# Fitting a minibinder to Leptospira SCO1/SenC

This site on SCO1/SenC from Leptospira mixes aromatic rings with charged side chains and exposed backbone, spread over strands, loops and helices. The chemical problem is to cover its nonpolar surface without leaving polar groups cut off from water and short of a partner.

Target sequence: MNFFKTNYKNIIYSLFILGVGFGVGFYMKKKPSSRFASEAPVVEWKTAILKDTEGNSVRPSELPGKLFVVYFGFSHCPDMCPMALNDIENAFTVLKEDSKDITPVFITIDPERDTPEVLRKYISHFPGKELVALTGGKDQISTLQKGFGVFSQKTQIPQGNGEYGMDHTLFIYLVDRTGNILRAYPTGIKGEELAKEISELL

Starting sequence of the 72-residue binder: SLPEELMILLKELYKKSTKENQEVVKEYMEFLKENPDGTKEELQEDIVRLVRNMSPDNSPMDVPQKIIESLR

Structure prediction before any mutation:
């Protein structure tokens, strides 16, 4: 008798809670919330071991800084990567002293061609705030790409002979030390706007 | 409208995705229908999360790229 009474009350409370939860969930879905899915950290930010332009082993999470401006690209990218890097450089010019705890990070999606030496030459064209360029093993890069949701694939070029293009995801990410993606912007955001967005996180 | 344009591209992404990725895309399409009033910034964040929850496959990158461009 008491067992059935207890279960009945629990069942009624559970049904009531489910009903309220459904109503709240429906109401919250109608509210202006565009957030989709959970914001789990990119674990690979802590676990990946990459190489800098000096050939030293680097974990991205161990780079200096509280905030990271992360871009995935490659040195053979004709237009969008230079544009993104220029916009990042311009953002750091606008930020001046406010950028002291912010590290811009370029990560290659094309480690076969982007050796430490190749990347060092490539980033020398962006002399402002010191850009950290990272390469590494194909598996380490692929694992980090997966963590960020960065897709990439080679595209055919008629010339052959090791020449190929690449399609890839075109976001600039704002990332904290633990690998949380705080914000993300399509390539083409102007440096002044990017600086404003960064300053809101400081 | 931007959510309507995004929905067209998401339907194309769905058609070109593996069955595993179709479930993730479908979840976002349903979310977007129920939350049509997102700002451009909020929609950009949604796409980052959508792509993070998809598995890598041999799907063409042209649809994700079109989605990114529609949010610029």
């Amino acid at each position: 008798m008491n067992f059935f009474k207890t279960n009945y009350k629990n069942i009624i409370y559970s049904l009531f809670i489910l009903g309220v939860g459904f109503g709240v969930g429906f109401y919250m879905k109608k509210k202006p919330s565009s957030r989709f899915a959970s914001e789990a950290p990119v674990v690979e930010w802590k676990t990946a071991i990459l190489k800098d332009t000096e050939g030293n082993s680097v974990r991205p999470s161990e780079l200096p800084g509280k905030l990271f401006v992360v871009y995935f690209g490659f040195s053979h990218c004709p237009d969008m990567c230079p544009m993104a890097l220029n916009d990042i450089e311009n953002a750091f010019t606008v930020l001046k002293e406010d950028s002291k705890d912010i590290t811009p990070v370029f990560i290659t999606i094309d480690p076969e061609r982007d050796t430490p030496e190749v990347l060092r030459k490539y980033i020398s064209h962006f002399p402002g705030k010191e850009l950290v360029a990272l390469t590494g093993g194909k598996d380490q890069i692929s694992t980090l790409q997966k963590g960020f949701g960065v897709f990439s694939q080679k595209t055919q070029i008629p010339q052959g002979n090791g020449e190929y293009g690449m399609d890839h995801t075109l976001f600039i990410y704002l990332v904290d030390r633990t690998g949380n993606i705080l914000r993300a912007y399509p390539t083409g955001i102007k440096g002044e706007e990017l600086a404003k967005e960064i300053s809101e996180l400081l | 409208s931007l959510p309507e344009e995004l929905m067209i591209l998401l339907k194309e992404l769905y058609k070109k995705s593996t069955k595993e990725n179709q479930e993730v895309v479908k979840e976002y399409m349903e979310f977007l229908k129920e939350n049509p009033d997102g700002t451009k910034e909020e929609l950009q964040e949604d796409i980052v999360r959508l792509v993070r929850n998809m598995s890598p496959d041999n799907s063409p990158m042209d649809v994700p790229q079109k989605i990114i461009e529609s949010l610029r």

All structures and binding effects described here are computed predictions, not experimental measurements. Each design makes one mutation in the binder and is compared with the baseline, meaning the best design so far.

## The loops around target Phe36 and Phe151

Would you estimate that Y28S improves, impairs or maintains binding?

Prediction: It likely impairs binding, so the starting design remains the baseline. Tyr28, on binder helix 2, rests against target Phe36. With serine, the complex cannot be modelled reliably, so the new contacts are unknown. One plausible cost is that a small polar side chain covers much less of the target's ring.

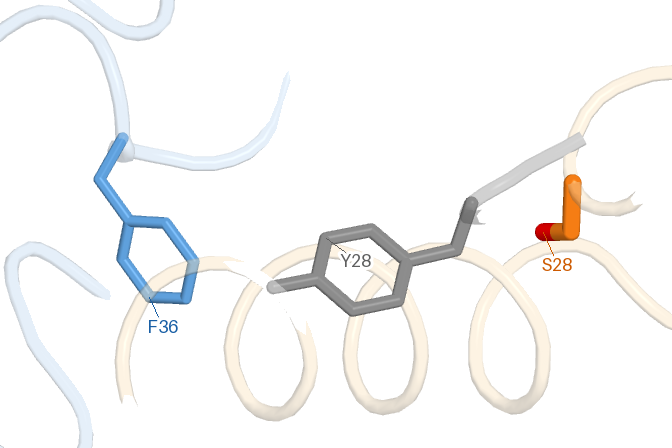
Y28S beside target Phe36, with the old side chain in gray, the new one in orange and the target in blue. These views use one predicted model apiece and draw its polar contacts as dashes; the description keeps to bonds found in a majority of the models.

Does S59V weaken binding?

Prediction: No, it is expected to strengthen it, and S59V joins the baseline. Ser59, in the binder loop before helix 4, only grazes target Gln153, whereas valine settles against target Phe151. A compact nonpolar side chain probably suits this aromatic surface better than a hydroxyl does.

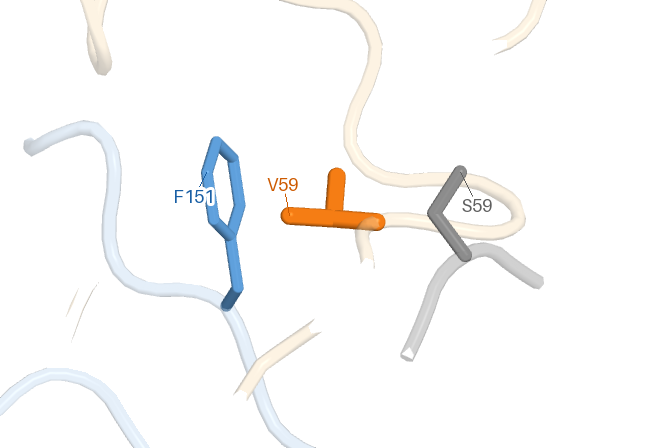
S59V beside target Phe151.

Is complex formation with the target favoured or disfavoured by F31D?

Prediction: Strongly disfavoured in the model, so the mutation is dropped. Phe31, on binder helix 2, lies against target Arg35 and Phe36, while the aspartate design has no dependable placement on the target. Aspartate holds its charge close to the backbone and is a poor helix former, either of which could matter here.

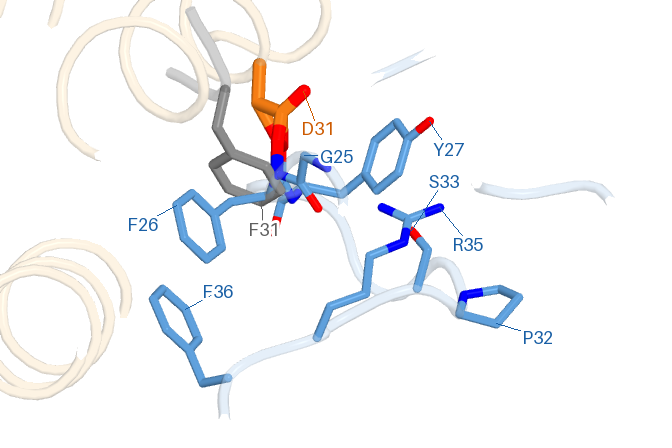
F31D with target residues including Pro32, Ser33, Arg35 and Phe36.

## The target's strands and their bordering loops

Could you say whether E45L is a favourable change for binding the target?

Prediction: Yes, it is computed to be favourable, and E45L is carried forward. Glu45, on binder helix 3, forms a salt bridge with target Arg35 in the starting design but has no consistent partner in the current baseline. Leucine leans on target Arg183, perhaps using the hydrocarbon part of that side chain. Elsewhere, binder Val48 gains contact with target Tyr173, while binder Gln65 loses a hydrogen bond to the backbone of target His168.

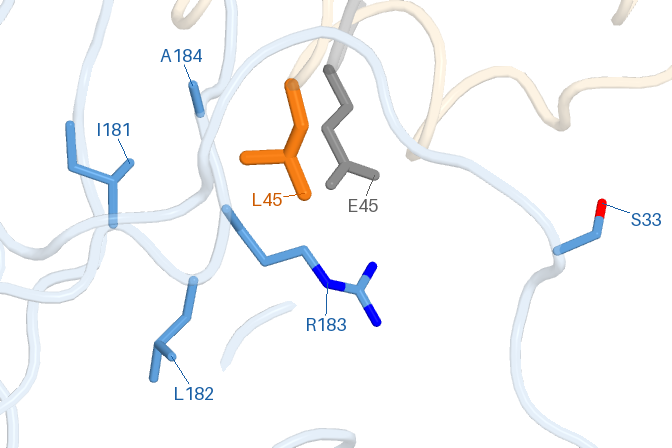
E45L with target Ser33 and Ile181 to Ala184.

What is your call on R72Q: keep, cut or indifferent?

Prediction: Cut; modelled binding worsens. At the binder's C-terminus, arginine and glutamine both touch target Pro186 and hydrogen-bond to the backbone of target Thr187. These contacts do not explain the decline, although the loss of positive charge may contribute.

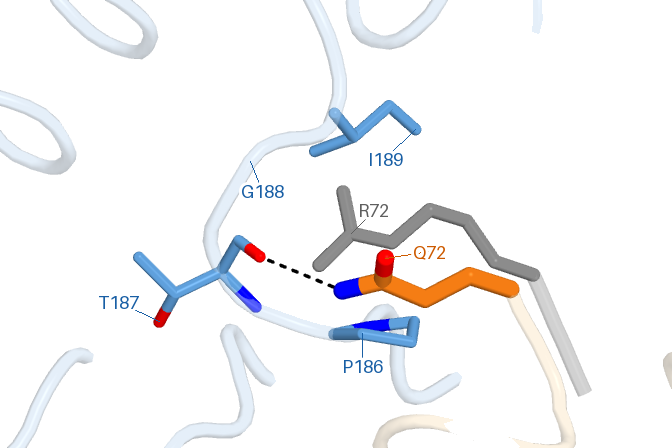
R72Q with target Pro186 to Ile189.

Do you expect V51F to improve, impair or maintain binding?

Prediction: It likely improves binding by a large margin, and V51F enters the baseline. Val51, on binder helix 3, contacts target Gly149 and Phe151. Phenylalanine keeps both and reaches target Thr169, while binder Pro64 also comes against target Phe151. A closer fit across this patch may be responsible, though this comparison alone cannot say which property of the side chain matters.

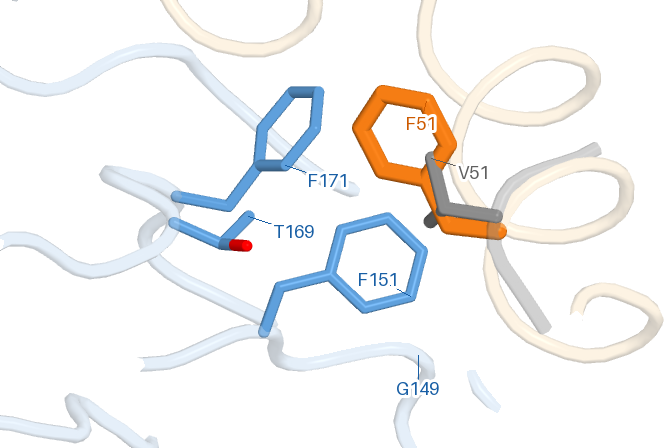
V51F with target Gly149, Phe151, Thr169 and Phe171.

Does R52H weaken binding?

Prediction: No, modelled binding looks unaffected, and the baseline keeps arginine. Arg52, on binder helix 3, forms a salt bridge with target Glu39, hydrogen-bonds to the target backbone at Ala40, Pro41 and Gly147, and touches target Phe148 and Gly149. Histidine sits against target Gly147 and bonds to the backbone there and at Lys146. These contacts may compensate, or arginine's larger network may be worth less than it appears.

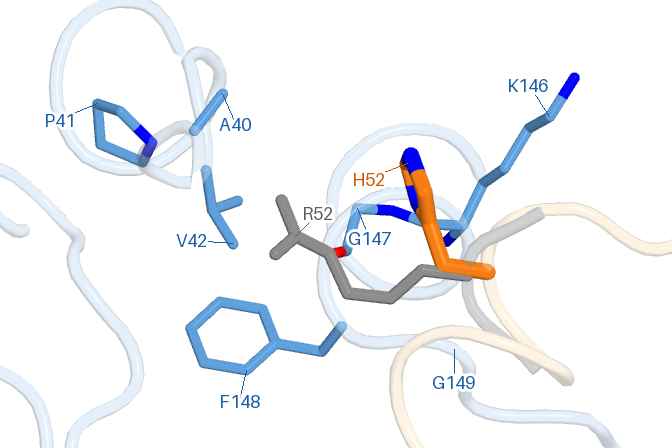
R52H with target Ala40 to Val42 and Lys146 to Gly149.

## Around target Arg35, His168 and Thr187

Is complex formation favoured or disfavoured by G38S?

Prediction: Neither; formation is expected to be about the same, and glycine stays. Neither residue makes lasting contact with the target from this loop between binder helices 2 and 3. Binder Asp46 loses contact with target Phe36, and binder Arg49 parts from target Arg35. Separating those positive charges might offset the lost packing.

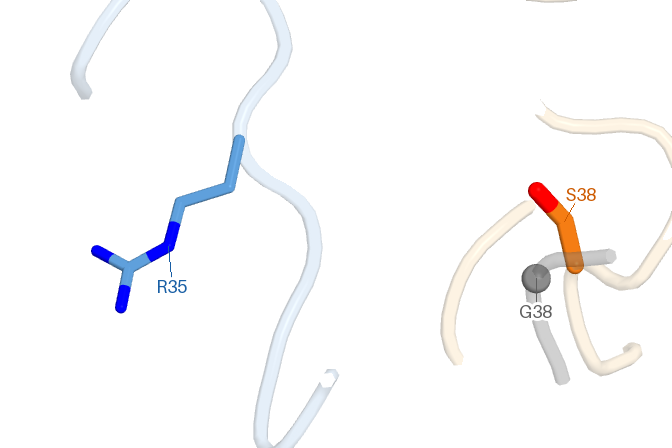
G38S with target Arg35.

Could you say whether F31E is favourable for binding?

Prediction: Neutral in the model, so phenylalanine is retained. Binder Phe31 contacts target Arg35 and Phe36, whereas glutamate only brushes Arg35. Binder Glu27 also loses target Phe36, and binder Arg49 no longer sits near the like charge of target Arg35.

Neither losing the ring nor adding a negative charge is therefore enough to explain F31D. Glutamate's extra length and greater comfort in a helix may make the difference, but the baseline has also changed between the two designs.

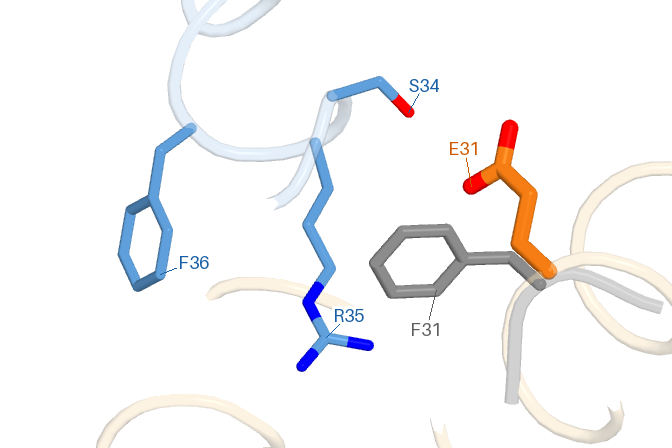
F31E with target Ser34, Arg35 and Phe36.

How would you call Q65M: keep, cut or indifferent?

Prediction: Indifferent; computed binding is flat, and the baseline stands. Gln65, on binder helix 4, hydrogen-bonds to the backbone of target His168 in this baseline. Methionine trades that bond for packing against target Asp167. Elsewhere, binder Asn35 gains a backbone hydrogen bond with target Arg35, binder Leu45 reaches target Ser33 and Ser34, and binder Arg49 leaves target Arg35. The exchanges appear to balance.

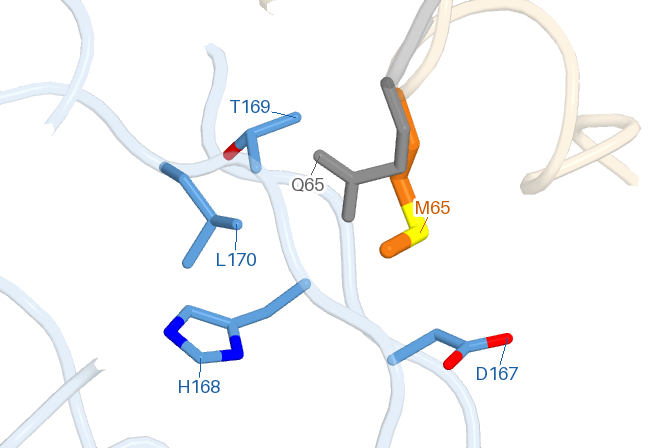
Q65M with target Asp167 to Leu170.

Would you estimate that R72K improves, impairs or maintains binding?

Prediction: It likely maintains binding, and arginine stays. Lysine at the binder's terminus preserves the contact with target Pro186 and the bond to the backbone of target Thr187. It gives up arginine's additional hydrogen bond to Thr187, and binder Arg49 stops packing against target Arg35. Read alongside R72Q, this suggests that positive charge matters more here than arginine's particular shape.

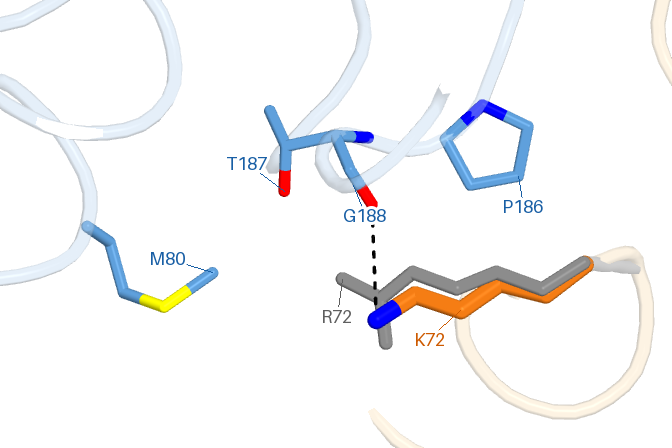
R72K with target Met80 and Pro186 to Gly188.

## The aromatic surfaces of target Phe151, Phe171 and Phe36

Does V59W weaken binding?

Prediction: Yes, it is expected to, so valine remains. Both side chains reach target Phe151 from the binder loop. With tryptophan, however, binder Met54 and Pro64 lose their hold on that ring, even as binder Phe51 gains target Phe171. The bulky indole probably crowds its neighbours, where valine adds contact and leaves them room.

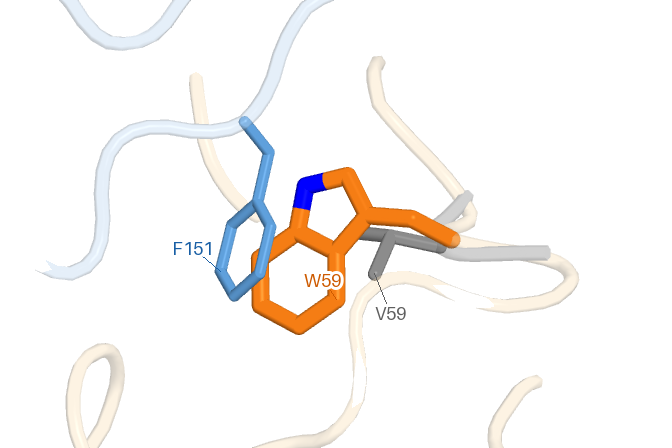
V59W beside target Phe151.

Is complex formation favoured or disfavoured by L43F?

Prediction: Neither; modelled formation is essentially unchanged, and leucine is kept. This position on binder helix 3 has no persistent target contact with either side chain. Binder Phe51 and Leu71 both pick up target Phe171, a reminder that added contacts need not yield a better design.

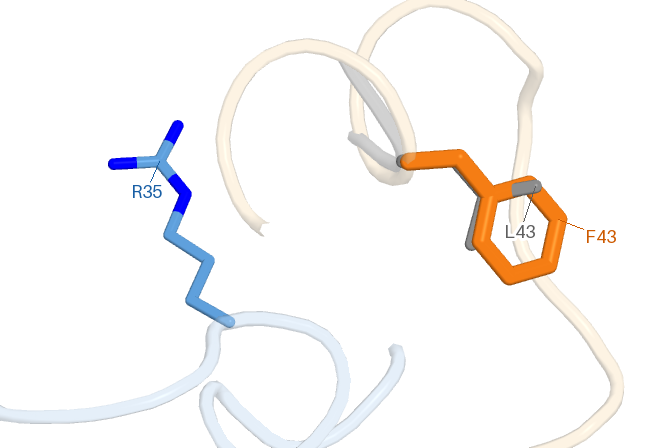
L43F with target Arg35.

Would you say I47R is a favourable change for binding?

Prediction: No, it is computed to be highly unfavourable and is discarded. Ile47, on binder helix 3, lies against target Phe171, as does arginine. The likely cost is placing a charge that prefers water where a nonpolar side chain fits.

Contacts also rearrange. Binder Phe31, Gln44 and Asp46 lose target Arg35, Pro186 and Phe36, respectively. Binder Val24 and Phe51 gain target Phe36 and Phe171, respectively, and binder Glu27 forms a salt bridge with target Arg35, apparently without making up the loss.

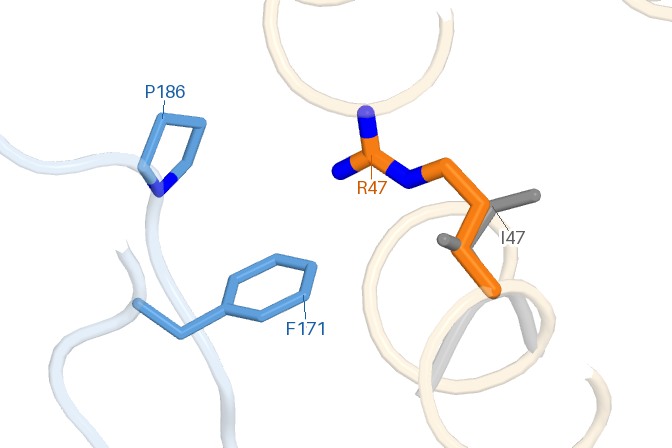
I47R with target Phe171 and Pro186.

What is your call on D46Y: keep, cut or indifferent?

Prediction: Indifferent; expected binding is level, and aspartate stays. Asp46, on binder helix 3, touches target Phe36 and hydrogen-bonds to its backbone. Tyrosine keeps only the packing. Binder Asn35 and Glu42 replace binder Glu27 and Tyr28 around that target residue, and the charges of binder Arg49 and target Arg35 separate. One way of covering the ring seems to substitute for another.

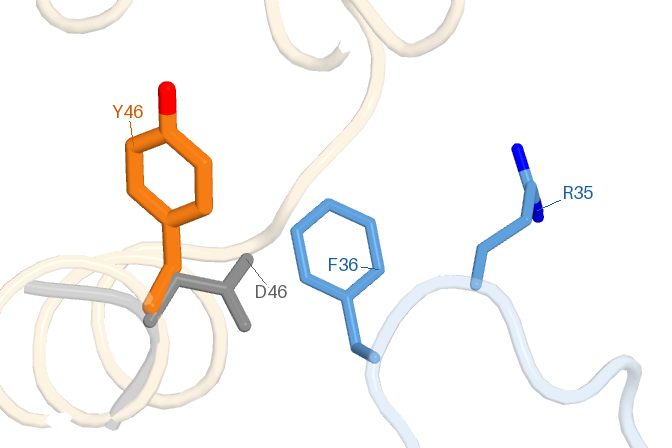
D46Y with target Arg35 and Phe36.

Do you expect L50P to improve, impair or maintain binding?

Prediction: It likely impairs binding severely, and the baseline keeps leucine. Leu50, on binder helix 3, contacts target Phe36, whereas proline has no stable partner on the target. The binder shifts position, its Glu27 and Tyr28 lose target Phe36, and its Phe51 loses target Thr169. Proline lacks the backbone NH used in helical hydrogen bonds, so a distorted helix could explain these wider losses.

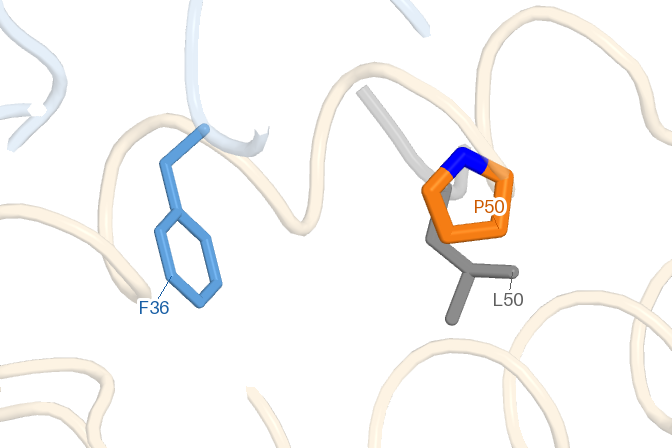
L50P beside target Phe36.

Does F51N weaken binding?

Prediction: No, computed binding looks about the same, and phenylalanine stays. On binder helix 3, asparagine still meets target Gly149 and Phe151 but no longer reaches Thr169, and binder Leu45 loses target Leu182. The large gain from V51F thus cannot be assigned simply to an aromatic ring or to reaching target Thr169. Both replacements lack valine's branching next to the backbone, which may help, but the contacts leave the question open.

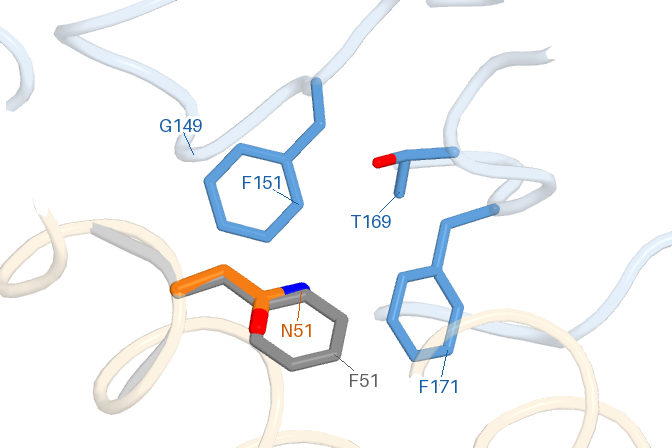
F51N with target Gly149, Phe151, Thr169 and Phe171.

## The interface as a whole

The best design overall is E45L/V51F/S59V, which is predicted to bind far better than the starting design.

Its sequence: SLPEELMILLKELYKKSTKENQEVVKEYMEFLKENPDGTKEELQLDIVRLFRNMSPDNVPMDVPQKIIESLR

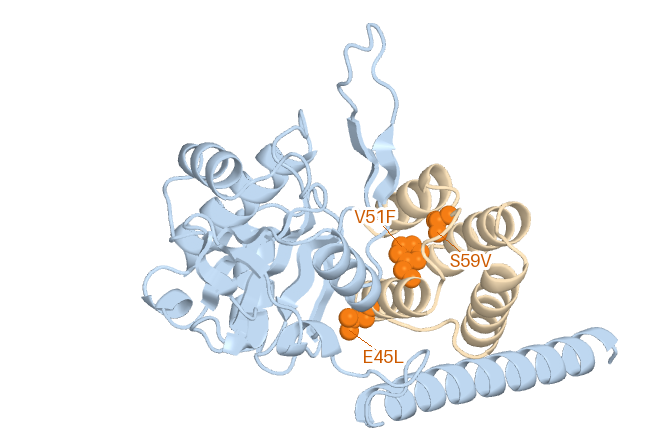
The whole complex, with the target in pale blue, the binder in pale orange and the E45L/V51F/S59V side chains as orange spheres.

The predictions favour a binder that covers the target's aromatic rings, with helix 3 at the centre of the interface. Binder Tyr28, Phe31 and Leu50 meet target Phe36. Binder Ile47, Val48 and Ile68 meet target Phe171, and binder Phe51, Met54, Pro56, Val59, Met61 and Pro64 gather around target Phe151. Several of these positions are untested, so their roles rest on the modelled structure alone.

Among the binder side chains compared, the predictions prefer tyrosine to serine at 28, leucine to glutamate at 45, nonpolar isoleucine at 47, a compact nonpolar residue at 59 and a positive charge at 72. At 51, phenylalanine does far better than valine, yet asparagine serves about as well as phenylalanine. Positions 38, 43, 46, 52 and 65 each tolerate the one alternative tried, and 31 accepts glutamate.

The choices most strongly disfavoured in the predictions are proline at 50 within helix 3, arginine at 47 against target Phe171 and aspartate at 31. Less severe, but also worth avoiding, are serine at 28, glutamine at 72 and a side chain as bulky as tryptophan at 59.